Scientist: The target is bacterial ecotin: MKTIVRFSLLGALMLGGHAFADEPKKFDISMFPAAEPNQERVVIRLPEVENEADMMVELQVGKMMMVDCNLPRFSGNLEQHSVKGWGYNYLSLGQVSDPISTLMACPDPQKKESFVQVYGQGYFLNYNSRLPFVIYIPQEYEVRYRLWRADKSAQPALVE

The starting minibinder is: GLEVYVKDKKLYADNGRKIQILNQFDDDMISISAELTVDDDGIEHLYVVIDFYDEDGEYLNTVLKEFEKNSRGLWILIGIESLN

Folding the sequences together gives this model.
Amino acid sequence: MKTIVRFSLLGALMLGGHAFADEPKKFDISMFPAAEPNQERVVIRLPEVENEADMMVELQVGKMMMVDCNLPRFSGNLEQHSVKGWGYNYLSLGQVSDPISTLMACPDPQKKESFVQVYGQGYFLNYNSRLPFVIYIPQEYEVRYRLWRADKSAQPALVE
Amino acid sequence: GLEVYVKDKKLYADNGRKIQILNQFDDDMISISAELTVDDDGIEHLYVVIDFYDEDGEYLNTVLKEFEKNSRGLWILIGIESLN
């Protein structure tokens, strides 16, 4: 079904400024679905920072595995969903491939515990301190994140 | 010039030069209304009211979503409120 809504202006909204820095209220996530028994619901709340528009969040979904020099990786997407009837957005790990790795003879055959990531789409998000990221993953997986900040100005490419 | 609409379970913002997908829904049946405002600091806000219906067409809920336009010209969702 297609719905088209034209722009319209309403009267002025009361937009209050705070005279003092108040501790921000923690965004309530009680309306999000509970995790299933073999699933975890993880939450990322980011602090307010200067120039959030210059920042991205890299989500890393993976699990700890014993690996040699042949580092495996999984393939899978972090999929966006919404709570039916509410429209609250959340992310969930989609179908994950079997691990893919090289088959080299390792100089050191001893295996070490490593964080083995799932690669795919949906792992880069805009920085947002105003709403939490709510993410559902199977219990054997973990979520980590890294922050990215763009340079203040773009550089021209060279015509060659 | 800003046009806000739903197509194929996605909420779009279209200013004639750039189209941004604001949201994707799992619901099959929704209707929207939208309003663009500018606050005292010159920051643009887009308020989208979304009515949700079940698969039989019965009303379920109404939600207000607030988007703020950032300095890169992207609409960022900053608030959700149930109006029930």

Colleague: All structures and binding effects here are computed estimates that would need confirming by experiment.

Scientist: Would L2V/I32Y/N61I strengthen the binder's grip?

Colleague: No, the predicted grip is far weaker, so we keep the starting sequence. Binder N61 originally hydrogen-bonds to the backbone of target G85, which an isoleucine side chain cannot do. Binder I32 only grazes target T3, and L2 has no stable partner. The mutant cannot be placed reliably on ecotin, so the cause is uncertain.

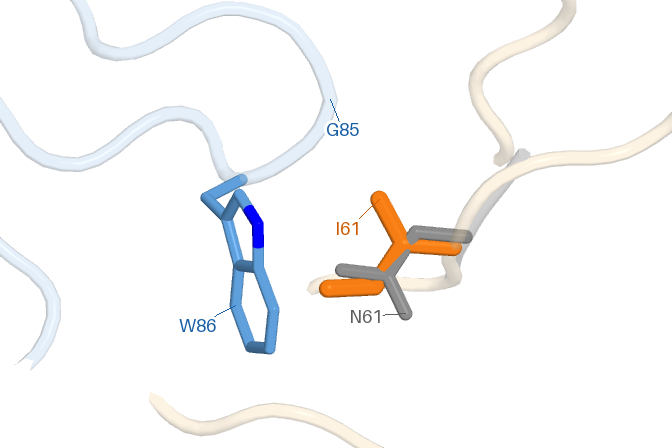
N61I is overlaid on the earlier pose, with the old side chain gray, the new one orange, and target G85 and W86 blue. Each close-up shows one of several predicted models, with close polar atoms joined by dashes; the description keeps to bonds found in a majority of the models.

Scientist: What happens to affinity with L2I/I30T?

Colleague: Predicted affinity rises, and this becomes the parent sequence. Neither new residue holds a contact, so the effect may be indirect. As the binder shifts, its N23 hydrogen-bonds to the backbone of target G87, its F25 settles against that glycine, and its L60 meets target K84. Binder D26 loses a hydrogen bond to target H81 and contact with K84.

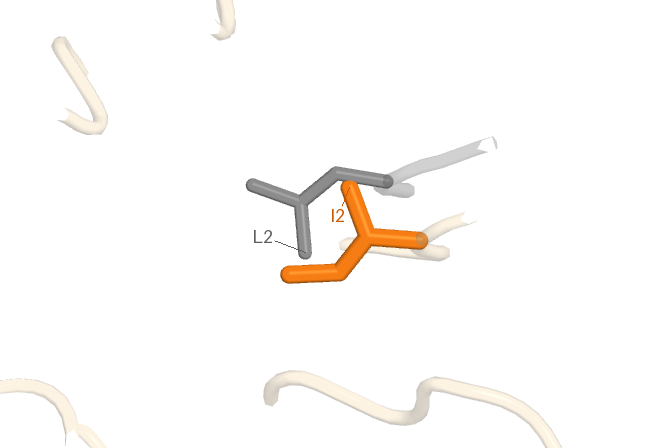
L2I is shown with no target residue close enough to draw.

Scientist: How does binding fare with E3Q/K7R/L83N?

Colleague: It is predicted to deteriorate sharply. Binder positions 3 and 7 lose faint contacts with target V5 and M1, while N83 brushes target L10. The binder moves, its R72 gaining a salt bridge to target D54 and its L60 leaving target G85. These changes hardly explain so large a drop.

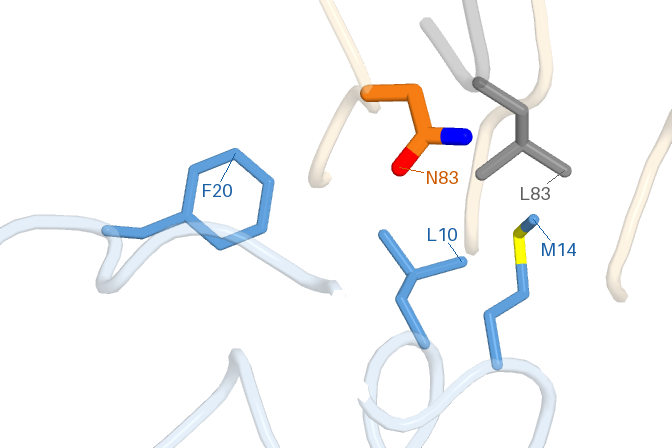
L83N is shown with target L10, M14 and F20.

Scientist: Would N70D tighten the grip?

Colleague: Yes, modelled binding strengthens, and the replacement is kept. Both residues lie against target A53, while binder L60 and K65 lose packing against target K84 and G87. Aspartate adds negative charge with little change in shape, so the benefit may be electrostatic, though no new contact accounts for it.

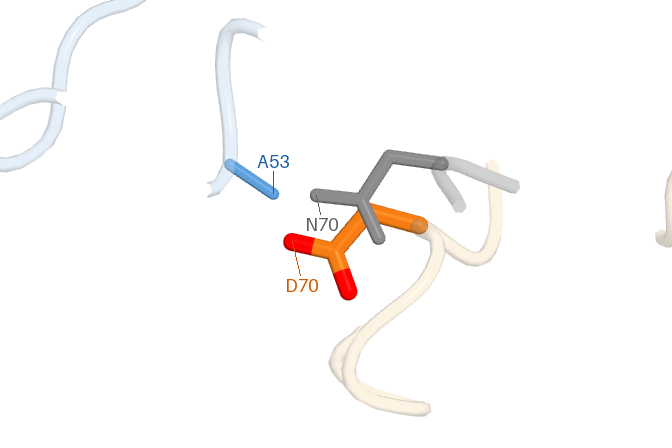
N70D is shown beside target A53.

Scientist: What does introducing Q24T/I32A do to affinity?

Colleague: Computed affinity holds steady, so the parent sequence stays. Binder Q24's backbone hydrogen bond to target N89 gives way to glancing contacts with target Q80, S82 and N89. Position 32 has no lasting contact either way. New packing of binder D26 and L60 against target H81 and K84 may compensate.

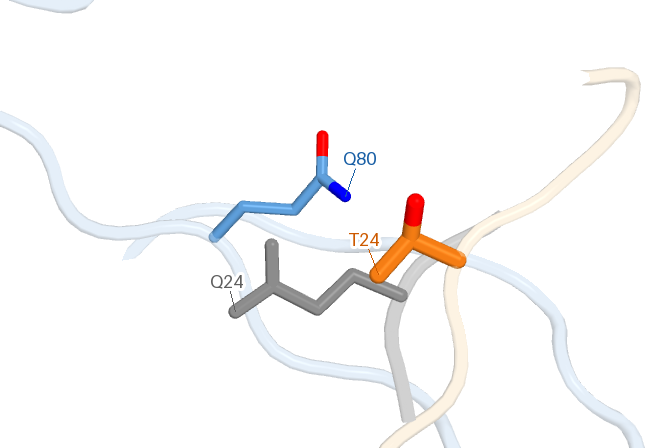
Q24T is shown with target Q80.

Scientist: What happens when the binder carries Q24N/R72I?

Colleague: Binding is expected to deteriorate. Binder position 24 again loses its bond to target N89, while I72 rests on target A53 as arginine did. In the shifted pose, binder I80 gains a backbone hydrogen bond to target Y88, but binder F52 and V63 come away from target G87 and W86. That lost packing may matter, though neither replacement can be singled out.

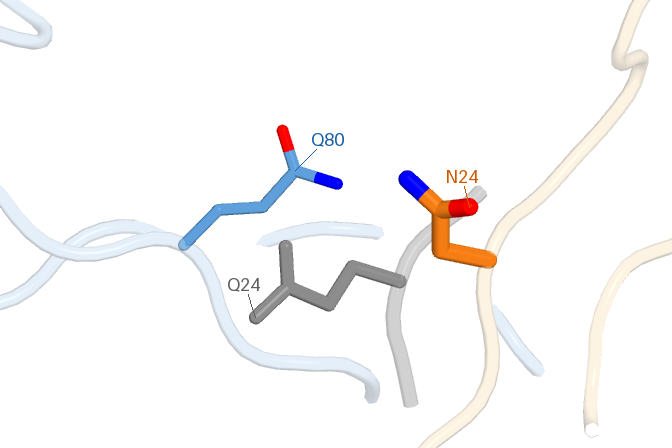
Q24N is shown with target Q80.

Scientist: Would S82V strengthen the hold?

Colleague: No, the predicted hold weakens. Valine lies against target W86 as serine did, but its branched side chain may crowd the site. The pose shifts, binder I80 leaves that tryptophan, and binder N23 loses its bond to target G87. Binder D26 regains its bond to target H81, apparently without making up the difference.

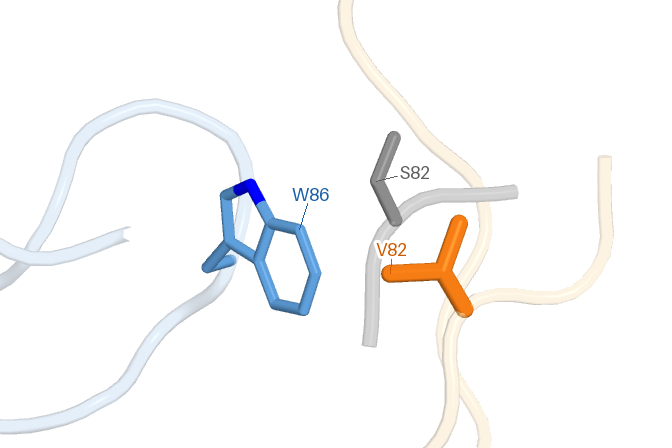
S82V is shown beside target W86.

Scientist: How does affinity respond to N15D/L77N?

Colleague: Modelled affinity falls. Binder position 15 stays off the interface, and N77 keeps leucine's backbone hydrogen bond to target N128 and contact with target L131. Elsewhere, the same contacts come and go as with S82V, hinting that the cost lies around target W86 and G87.

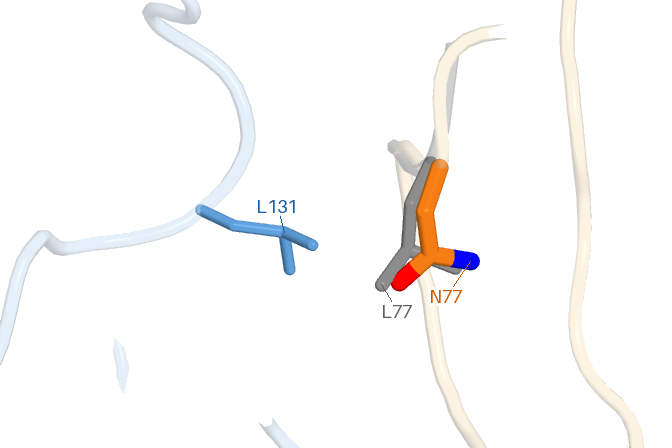
L77N is shown with target L131.

Scientist: What becomes of binding with D27K/I78L?

Colleague: It deteriorates greatly in the prediction. Binder D27 lies against target K84 and hydrogen-bonds to the backbone of G85. Lysine does neither, perhaps repelled by target K84, although binder D28 takes over both contacts. Binder L78 still meets target R130, so either the charge reversal or the altered shape at 78 could be responsible.

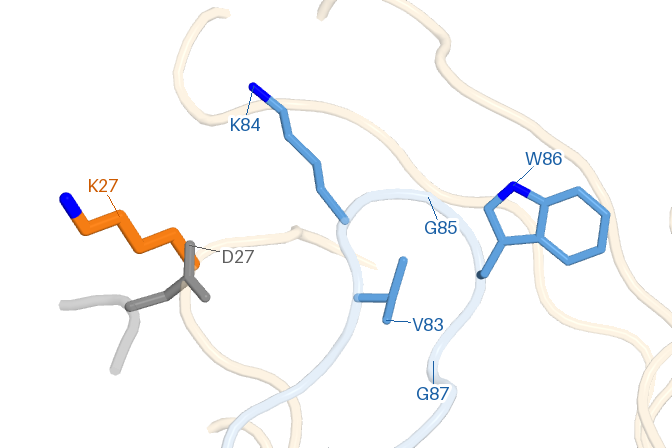
D27K is shown with target V83, K84, G85, W86 and G87.

Scientist: Would M29V improve the grip?

Colleague: No, predicted binding stays roughly where it was, and the replacement is dropped. Neither side chain engages ecotin. Binder L60 gains contact with target K84, perhaps offsetting binder F25 leaving target G87 and binder D26 losing a bond to the backbone of target S82.

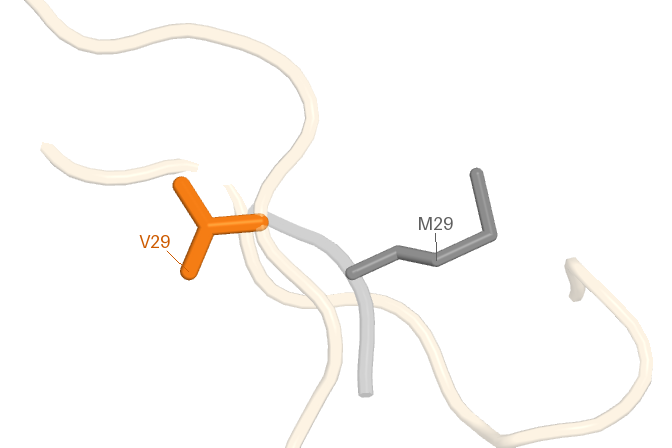
M29V is shown with the old binder overlaid on the new pose and no target residue near enough to draw.

Scientist: What happens to affinity with E35L/N61Q/I78Y?

Colleague: Computed affinity falls steeply. Binder position 35 has no stable contact before or after. Binder Q61 keeps the bond to target G85 and also reaches W86, while Y78 stays against target R130. Binder I80 gains a backbone bond to target Y88, but binder F52 leaves target G87. The larger side chains may fit poorly, though the contacts leave the size of the loss unexplained.

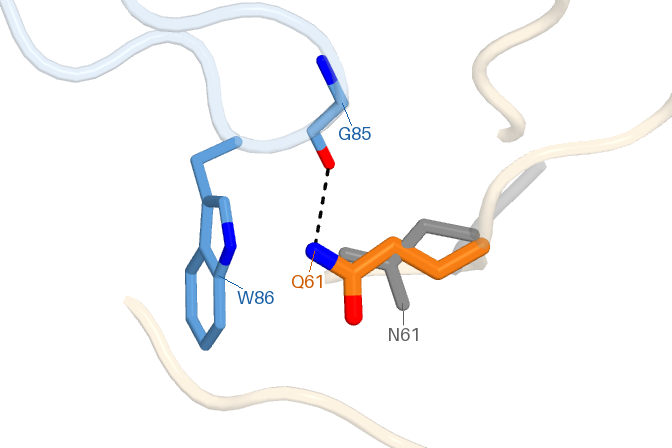
N61Q is shown with target G85 and W86, the old binder overlaid on the new pose.

Scientist: And binding with F25L/L77G?

Colleague: It is expected to stay level, leaving the parent sequence unchanged. Binder F25 rests on target G87, whereas leucine only skims it and target S82. Binder G77 loses target L131 but keeps the backbone bond to N128, which needs no side chain. Packing thins around target G85 and G87, possibly balanced by binder N23 meeting target N89 and binder Q24 meeting target Q80 and H81.

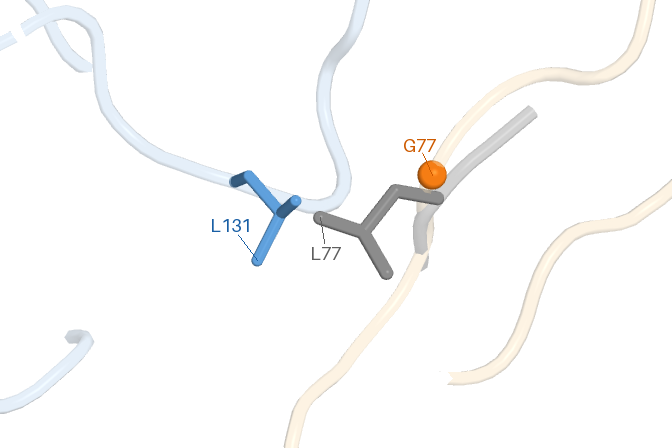
L77G is shown with target L131.

Scientist: Would L60H/I78D strengthen binding?

Colleague: No, the modelled grip is much weaker, even though binder D78 adds a salt bridge to its contact with target R130. Binder H60 only grazes target G85, where leucine sat snugly, and binder I80 leaves target W86. The charge pair may not repay the lost packing and the cost of stripping water from aspartate.

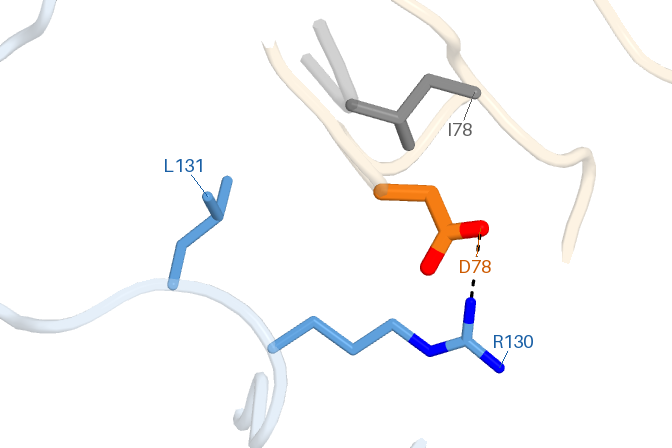
I78D is shown with target R130 and L131.

Scientist: What does I32A/K65H/G79N do to affinity?

Colleague: Predicted affinity rises, and all three replacements join the parent sequence. Binder K65 hydrogen-bonds to the backbone of target G87; histidine bonds to that of W86 instead and lies against G87, where a flat ring may suit the exposed backbone. Binder A32 now brushes target R6, and N79 grazes target L131 as glycine did. With the shift, binder D26 bonds to target H81 and binder L60 meets target K84. No single replacement can take the credit.

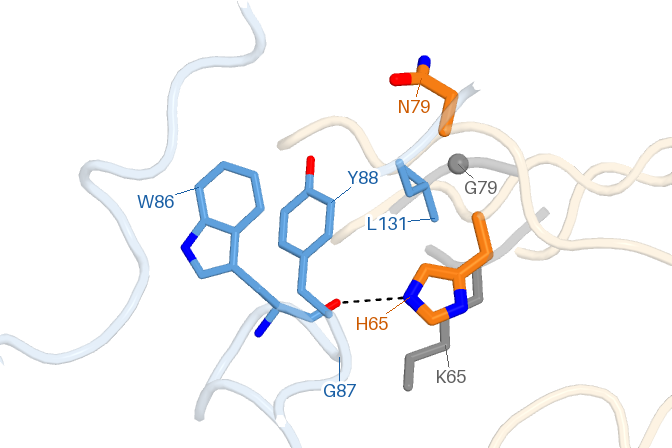
K65H and G79N are shown with target W86, G87, Y88 and L131.

Scientist: What happens to binding with D70N/L77Q/I80P?

Colleague: It is predicted to stay level, so this mutant is set aside. Binder N70 and Q77 keep their predecessors' contacts. Proline, lacking a backbone NH, loses binder I80's hydrogen bond to target Y88, and the packing along target W86 to Y88 goes too. Binder N23 and S82 also let go of target G87 and W86. Compensation may come from binder H65 meeting target Y88, binder R72 pairing with target D54, and a backbone bond between binder N79 and target R130.

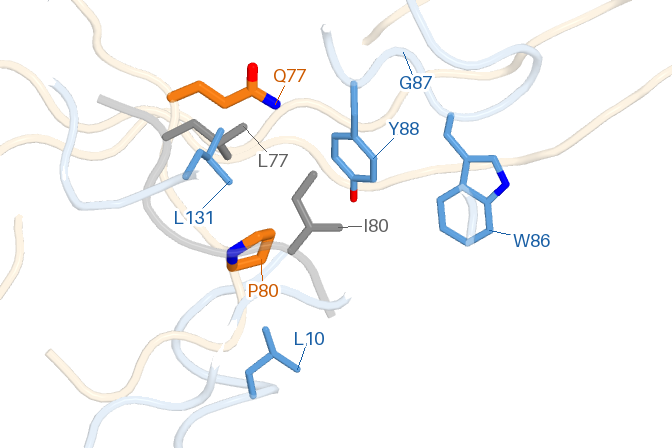
L77Q and I80P are shown with target L10, W86, G87, Y88 and L131.

Scientist: Which design comes out best overall?

Colleague: The one carrying L2I/I30T/I32A/K65H/N70D/G79N, with a confidently modelled interface and far better predicted binding than the start: GIEVYVKDKKLYADNGRKIQILNQFDDDMTSASAELTVDDDGIEHLYVVIDFYDEDGEYLNTVLHEFEKDSRGLWILINIESLN

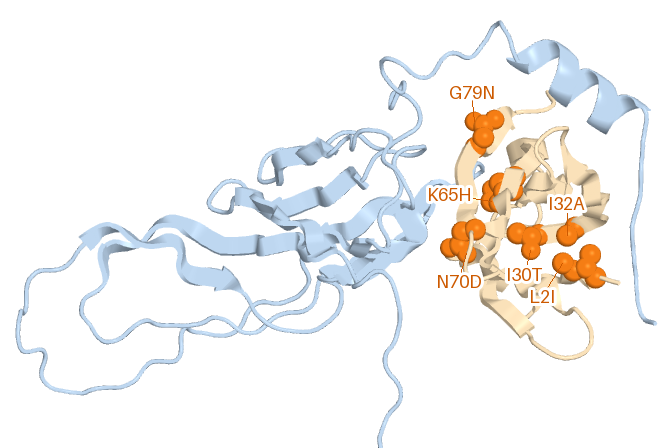
The final complex shows ecotin in pale blue and the binder in pale orange, with changed side chains as orange spheres.

Scientist: So what does ecotin want from a binder?

Colleague: The predictions favor covering target K84 to Y88 with aromatic and aliphatic side chains, here binder F25, F52, L60, V63 and I80. Polar binder residues N23, N61 and H65 hydrogen-bond to that stretch's backbone, and D26 bonds to target H81 and S82. Target R130 takes a salt bridge from binder E68 and packing from I78, while binder position 77 holds target N128 through its backbone.

They also favor aspartate at binder position 70 and serine over valine at 82. They argue against reversing binder D27's charge or replacing N61 or I78, though those replacements always come with others. Above all, they suggest judging the whole interface, since an added salt bridge or hydrogen bond can accompany weaker predicted binding when packing is lost elsewhere.